# A nanobody against a cyclophilin-like domain

The surface this nanobody covers belongs to a cyclophilin TM1367-like domain-containing protein from Terriglobia. It is a patch of aromatic side chains on strands, bordered by loops, a short helical stretch and several charged residues.

Target sequence: MTMYKVIIRVGDIVLDCEWNDSPTANLIHAALPIDARGNYWGGEIYFEIPVQAPQEERARAVVEPGTVAYWPAGHCLCVFWGPTPASEGDECRAASAVNIVGRVINADVLPGLTAREIRVEAGT

Starting nanobody: QVQLQESGGGLVQPGGSLRLSCAASGSVDSILITGWYRQAPGKQRELVAAIFRTGGTYYADSVKGRFTISRDNAKNTVYLQMNSLKPEDTAVYYCTANLEGDPSEYWGQGTQVTVSS

The predicted pose of the binder on its target:
Amino acid sequence: MTMYKVIIRVGDIVLDCEWNDSPTANLIHAALPIDARGNYWGGEIYFEIPVQAPQEERARAVVEPGTVAYWPAGHCLCVFWGPTPASEGDECRAASAVNIVGRVINADVLPGLTAREIRVEAGT
Amino acid sequence: QVQLQESGGGLVQPGGSLRLSCAASGSVDSILITGWYRQAPGKQRELVAAIFRTGGTYYADSVKGRFTISRDNAKNTVYLQMNSLKPEDTAVYYCTANLEGDPSEYWGQGTQVTVSS
Repeated sequence: MTMYKVIIRVGDIVLDCEWNDSPTANLIHAALPIDARGNYWGGEIYFEIPVQAPQEERARAVVEPGTVAYWPAGHCLCVFWGPTPASEGDECRAASAVNIVGRVINADVLPGLTAREIRVEAGT
Repeated sequence: QVQLQESGGGLVQPGGSLRLSCAASGSVDSILITGWYRQAPGKQRELVAAIFRTGGTYYADSVKGRFTISRDNAKNTVYLQMNSLKPEDTAVYYCTANLEGDPSEYWGQGTQVTVSS
């Protein structure tokens, strides 16, 4: 599986991401760079992006901590690290099924996020 | 800041329907998420349904296919249509809102729904 390097900047914090080669991940990568404003929902940050992709066959609502995913229902990119208001127990649960795009390598920084300024850009 | 006013609760027989309304006033253009929570006696509050400004929705598994959340932007009102009601749906239902740039979660005072023979 081919992995892309992608950077998600949340204020001063830099998220080092590896994205998969799914159709959704490729569409988003082709639209980089993206500026957005992040919104928090429990252990998740999400933001609208200028990409419309259909739900993929492997989409799921429950994801692993550190997951980067695309939410087709809201046209949002999402990063998860903990329970959301939709969760049961400790799981990371999206509002509805999301397409898995990648993961954050330095995921331990995620609980400390507070900024809303987002820039998504290709890594080197 | 927003104020949320619920209405539409009441007593209904099993299998019946109710429509809850949540009217918002104040900084309504800043609302990112409107949600419905419920709390039955002796139980924890649970998120039942939510509608996002982007148009996406959430439903708890216990209500999928029976409840529908919708929004009327002209009236700044979110509805919860509750069909095929069961005794287990008996609870106080609270409307909530999350606003852009505001860490606070806003809550209405709640409306009682009772499903009983």

Numbering runs sequentially along each chain, without an antibody numbering scheme. All structures and outcomes here are computed, not measured, and real binding may differ. Each variant is made from, and compared with, the parent: the best design up to that point. Replacements are always in the binder.

## The aromatic patch and its borders

Q: The binder's F52, in CDR2, rests against target W41, Y46, W71 and A95. Is predicted binding lower or higher after F52L?

A: Much lower. The model cannot place the variant reliably. Leucine is hydrophobic too, but probably cannot replace a broad, flat ring among three aromatic neighbors.

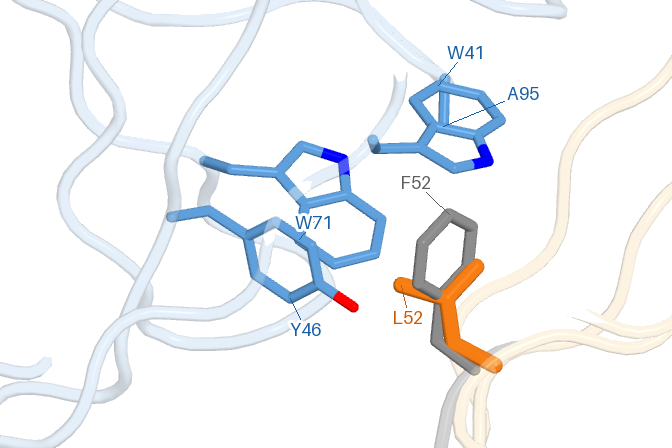
F52L beside target W41, Y46, W71 and A95, with the old side chain gray, the new one orange and target residues blue. Dashes in these pictures mark polar contacts in a single prediction; the text follows the consensus of the predictions, so the two can differ.

Q: G101, in CDR3, grazes target R116. Does G101T leave modelled binding better or worse than the parent's?

A: Far worse, with no dependable binding arrangement. So light a contact does not explain the loss, though threonine's branched side chain may distort the loop.

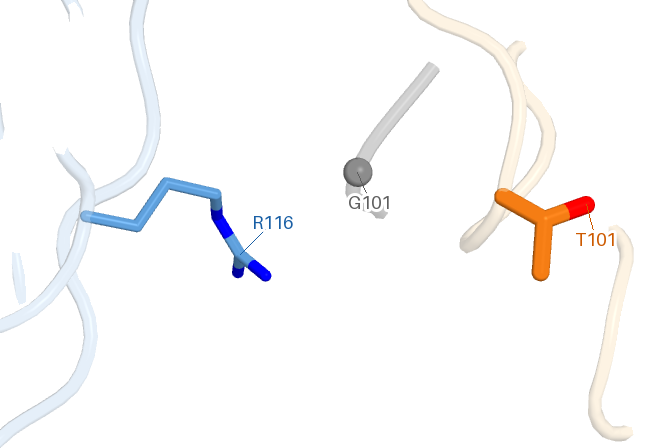
G101T laid onto the parent's pose, with target R116.

Q: G55, in CDR2, brushes target A73. Is binding expected to be worse or better with G55M?

A: Worse. Methionine finds no lasting contact with the target, so it may cost the loop glycine's flexibility while offering nothing in return.

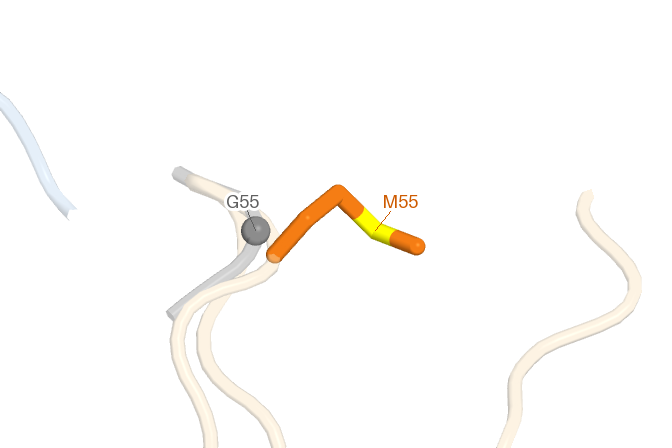
G55M, with no target residue near enough to draw.

Q: F52 sits in the aromatic patch, T54 lies against target E48 and G74, and G56 skims W71 and A73. In CDR3, E100 forms salt bridges with target R37 and R116. What is the predicted effect of F52W/T54R/G56N/E100S?

A: Strongly unfavorable, and the docking becomes uncertain. Three larger side chains may crowd CDR2 while serine gives up the salt bridges, but their effects cannot be separated.

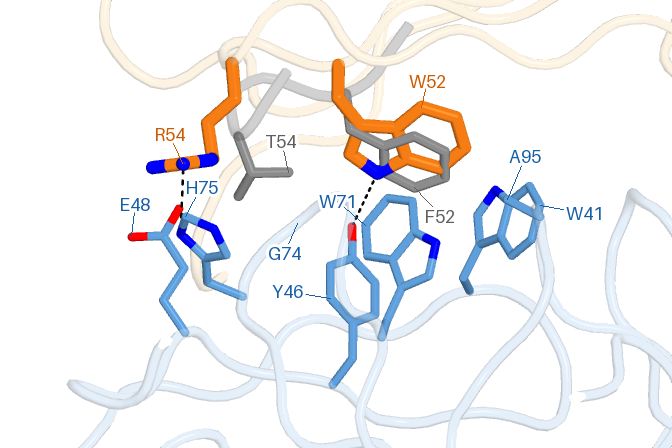
F52W and T54R with target W41, Y46, E48, W71, G74, H75 and A95.

Q: I33, in CDR1, leans on target W41, and Y58, in CDR2, covers A86 and A95. T54 meets E48 and G74, and E100 pairs with both arginines. Is I33L/T54G/Y58F/E100D predicted to give a stronger binder, a weaker binder or no change?

A: A weaker binder. L33 and F58 keep their predecessors' partners, but G54 only brushes A73, and the shorter D100 pairs with R116 alone. Either loss could contribute.

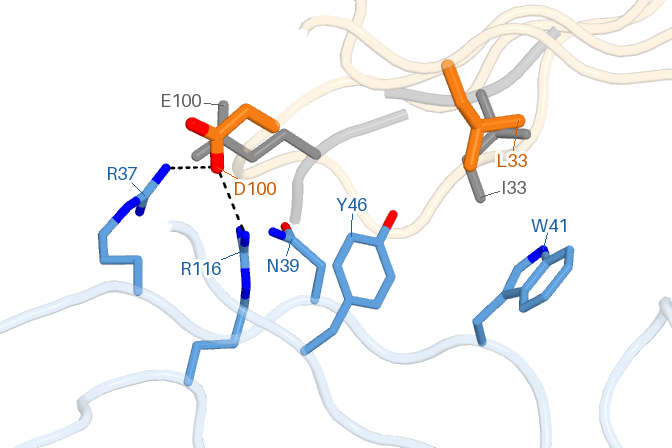
E100D and I33L with target R37, N39, W41, Y46 and R116.

## The CDR3 edge and the CDR2 loop

Q: D102, in CDR3, has no persistent contact with the target. Is the D102E variant predicted to improve on the parent?

A: Yes, and it becomes the new parent. Glutamate keeps the charge and adds reach, yet it has no stable partner on the target either. The contacts do not explain the gain.

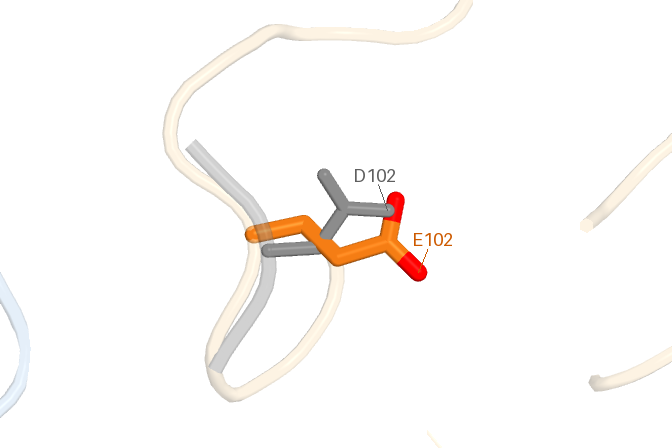
D102E, with no target residue close enough to show.

Q: F52 occupies the aromatic patch, G56 skims target W71 and A73, Y58 covers A86 and A95, and G101 grazes R116. Is computed binding lower or higher after F52Y/G56W/Y58S/G101K?

A: Much lower, with no trustworthy placement. Possible causes include added bulk at 52 and 56, the loss of the ring at 58, and a positive lysine near the target's arginine.

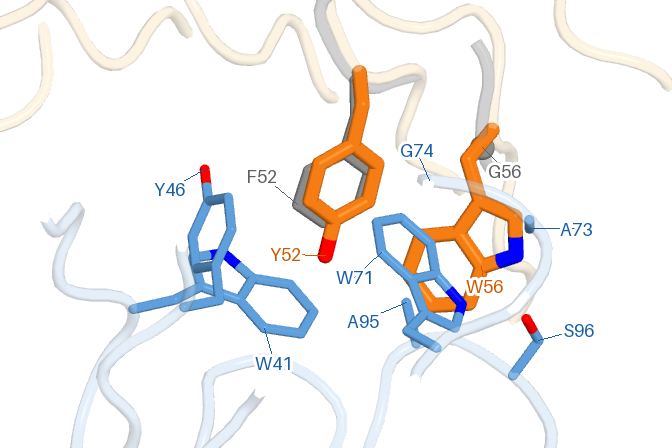
F52Y and G56W laid onto the parent's pose, with target W41, Y46, W71, A73, G74, A95 and S96.

Q: G56 lies just within reach of target W71 and A73. Does G56A alone leave predicted binding better or worse?

A: Worse, even though alanine presses more fully against both residues. The loop may need a backbone shape that favors glycine, or the gap may be too tight for a methyl group.

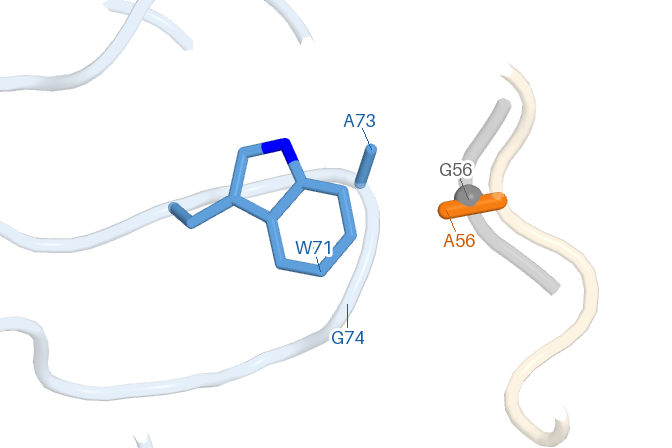
G56A with target W71, A73 and G74.

Q: L32, in CDR1, rests on target N39, T54 meets E48 and G74, G55 brushes A73, and G101 grazes R116. Is modelled binding worse or better with L32V/T54S/G55A/G101L?

A: Worse. S54 and A55 keep the old contacts, V32 only skims N39 and Y46, and L101 lightly meets R37 and R116. Giving up two glycines may strain the loops, but no single cause stands out.

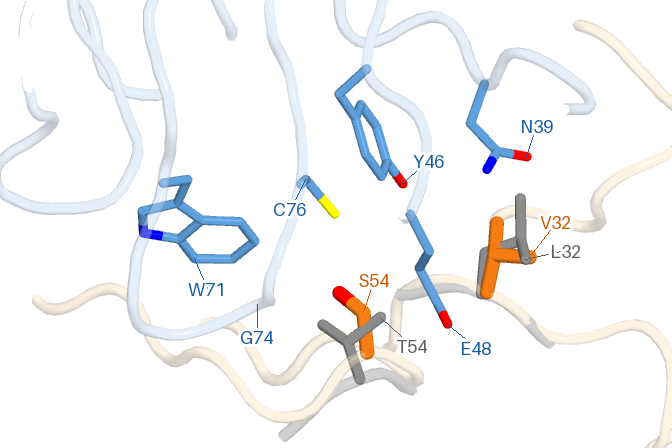
T54S and L32V with target N39, Y46, E48, W71, G74 and C76.

Q: In this parent, E100 lies against target R116 and forms a salt bridge with it. How would you characterize the expected effect of E100A?

A: Unfavorable. Alanine makes only glancing contact with R116. In this version of CDR3, apparently, nothing compensates for the lost charge pair.

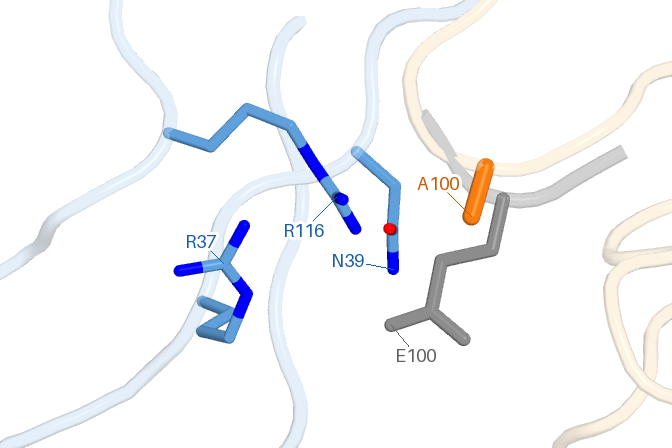
E100A with target R37, N39 and R116.

## Around target N39 and W41

Q: L32 rests on target N39, I33 on W41 and F52 in the aromatic patch, while G56 skims W71 and A73. Where do the predictions put L32N/I33W/F52L/G56K: stronger, weaker or unchanged?

A: Far weaker, with no well-defined complex. F52L was very damaging by itself and may be enough to account for this, so little is learned about the other replacements.

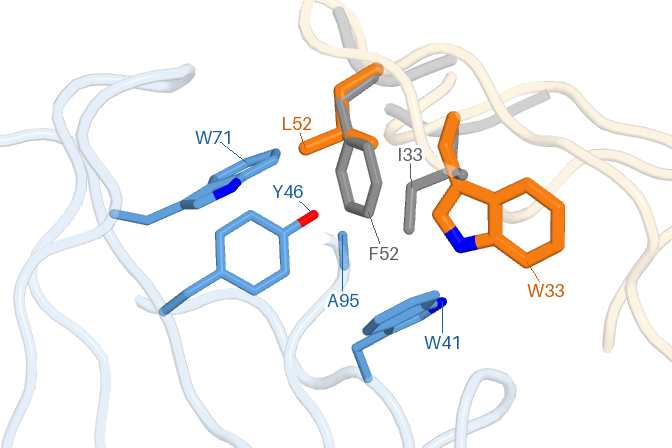
F52L and I33W laid onto the parent's pose, with target W41, Y46, W71 and A95.

Q: The F52 ring contacts target W41, Y46, W71 and A95. Is F52S predicted to be an improvement on the parent?

A: No, it is a large step backward, and the binder's position becomes uncertain. A small, polar serine would presumably leave the hydrophobic patch unfilled.

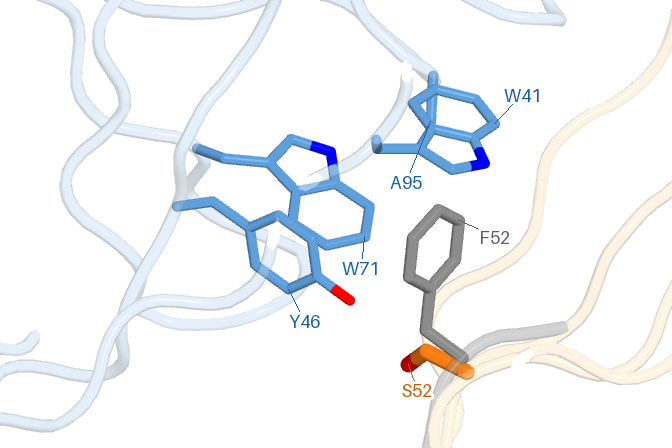
F52S laid onto the parent's pose, with target W41, Y46, W71 and A95.

Q: L32 and I33 lie against target N39 and W41 respectively, G56 skims W71 and A73, and G101 grazes R116. Is predicted binding lower or higher after L32D/I33F/G56P/G101D?

A: Much lower. D32 and F33 keep the same partners, P56 presses on W71 and A73, and D101 gains a salt bridge with R37. However, the binder shifts, and T54 loses E48 and G74. A rigid proline in CDR2 is one plausible cause.

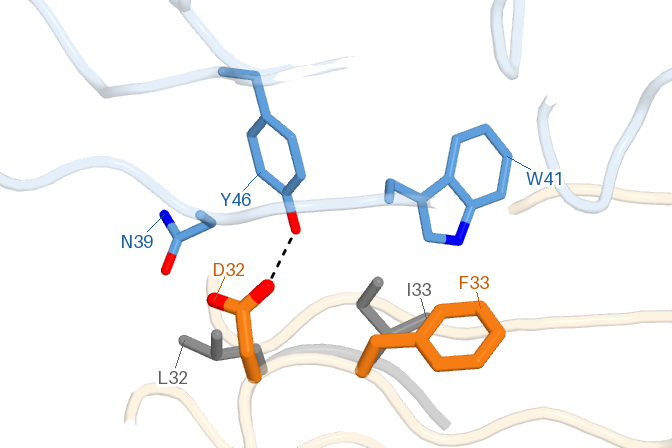
L32D and I33F with target N39, W41 and Y46.

Q: L32 rests on target N39, while T34, also in CDR1, makes no regular contact. E100 pairs with R116, which G101 grazes. Does L32V/T34N/E100A/G101D leave modelled binding better or worse?

A: Better, and all four replacements join D102E in the new parent. V32 skims N39 and Y46, N34 still lacks a steady partner, A100 hydrogen-bonds to R116 through the backbone, and D101 lightly meets R116.

Since E100A alone was unfavorable, its effect seems to depend on the accompanying replacements. D101 may keep a useful negative charge near the arginine, but no replacement can be credited individually.

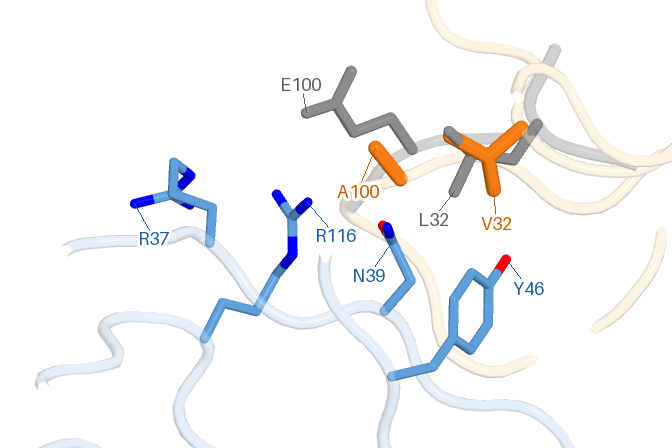
E100A and L32V with target R37, N39, Y46 and R116.

## CDR2 beside target W71

Q: I33 leans on target W41, T54 now meets C76 as well as E48 and G74, G56 skims W71 and A73, and A100 hydrogen-bonds to R116. Is binding expected to be worse or better with I33V/T54L/G56A/A100E?

A: Worse. V33 only brushes W41 and Y46, and L54 sits loosely by Y46, E48, G74 and C76. A56 presses on W71 and A73, while E100 loses the hydrogen bond and grazes N39. Looser packing may add to the cost already seen for G56A.

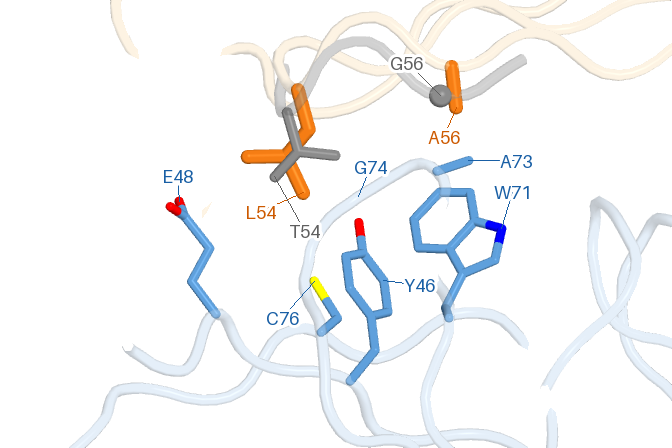
T54L and G56A with target Y46, E48, W71, A73, G74 and C76.

Q: G56 still just reaches target W71 and A73. What is the computed effect of G56A alone in the present parent?

A: Unfavorable. Alanine again makes fuller contact with both residues. The same result in two parents suggests that the preference for glycine is local to this loop.

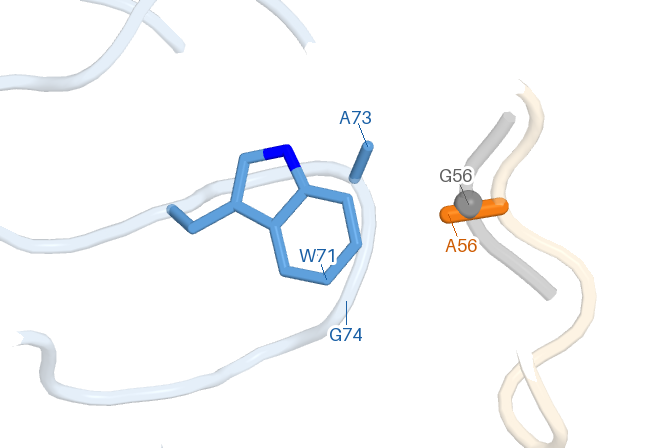
G56A beside target W71, A73 and G74.

Q: T57, in CDR2, lightly touches target W71, A95 and S96. Do the predictions class T57F as stronger, weaker or unchanged?

A: Essentially unchanged, so the parent stays. Phenylalanine makes the same faint contacts, suggesting that its ring finds no pocket. The binder's framework D61 no longer sits near the like-charged target E88, but this brings no evident gain.

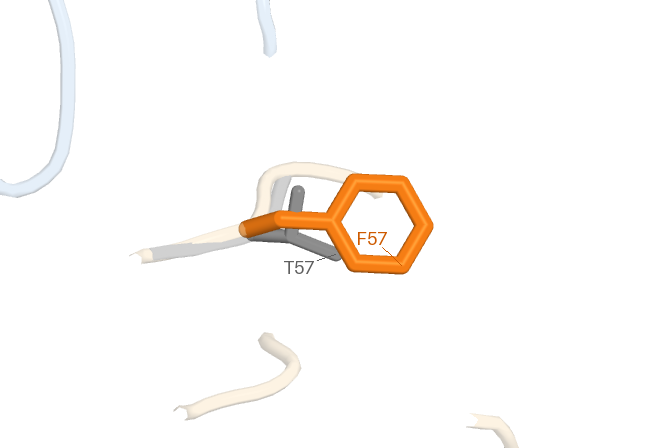
T57F, with no target residue near enough to draw.

Q: I33 rests on target W41, T54 on E48, G74 and C76, and G56 skims W71 and A73, while A100 hydrogen-bonds to R116. Is I33V/T54F/G56A/A100E predicted to improve on the parent?

A: No, it is a step backward. F54 keeps threonine's partners and adds W71, and E100 both lies against R116 and retains the backbone hydrogen bond. These gains may be outweighed by A56 pressing on W71 and A73, or by V33 merely brushing W41 and Y46.

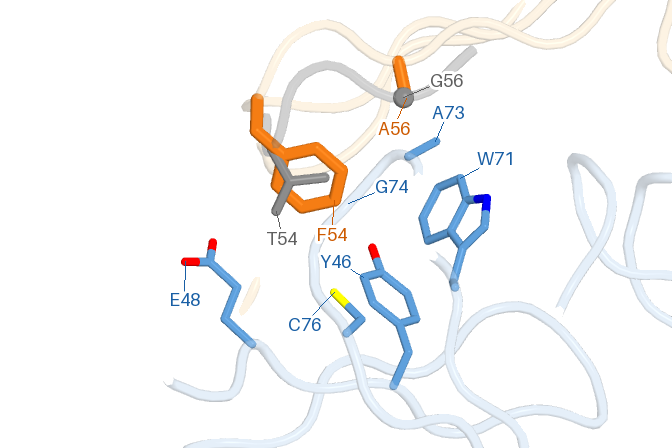
T54F and G56A with target Y46, E48, W71, A73, G74 and C76.

## The whole interface

The best design carries L32V/T34N/E100A/G101D/D102E. It is predicted to bind far better than the starting nanobody, and its interface is modelled with confidence.

Final sequence: QVQLQESGGGLVQPGGSLRLSCAASGSVDSIVINGWYRQAPGKQRELVAAIFRTGGTYYADSVKGRFTISRDNAKNTVYLQMNSLKPEDTAVYYCTANLADEPSEYWGQGTQVTVSS

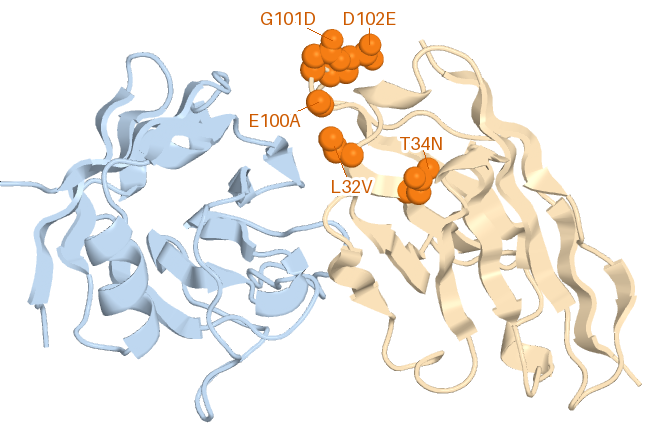
The final complex, with the target pale blue, the binder pale orange and side chains that differ from the start as orange spheres.

Above all, the predictions favor phenylalanine at binder position 52, against target W41, Y46, W71 and A95. Leucine and serine there are very costly, while tyrosine and tryptophan were tried only in combinations, both of which fared very poorly.

Around that ring, the best design keeps hydrophobic I33 on target W41, framework L47 on W41 and P85, compact T54 on E48, G74 and C76, and aromatic Y58 over A86 and A95. The evidence for these is thinner, since none was replaced alone. The predictions also favor glycine at binder positions 55 and 56, where even added contact from A56 is no benefit. Position 57 tolerates a ring without gaining from it.

Near target R116, they favor A100 with its backbone hydrogen bond, followed by acidic D101 and E102, in a design that also carries V32 and N34. They argue against removing the charge of E100 in isolation, placing threonine at 101, or treating extra contacts as proof of a better design.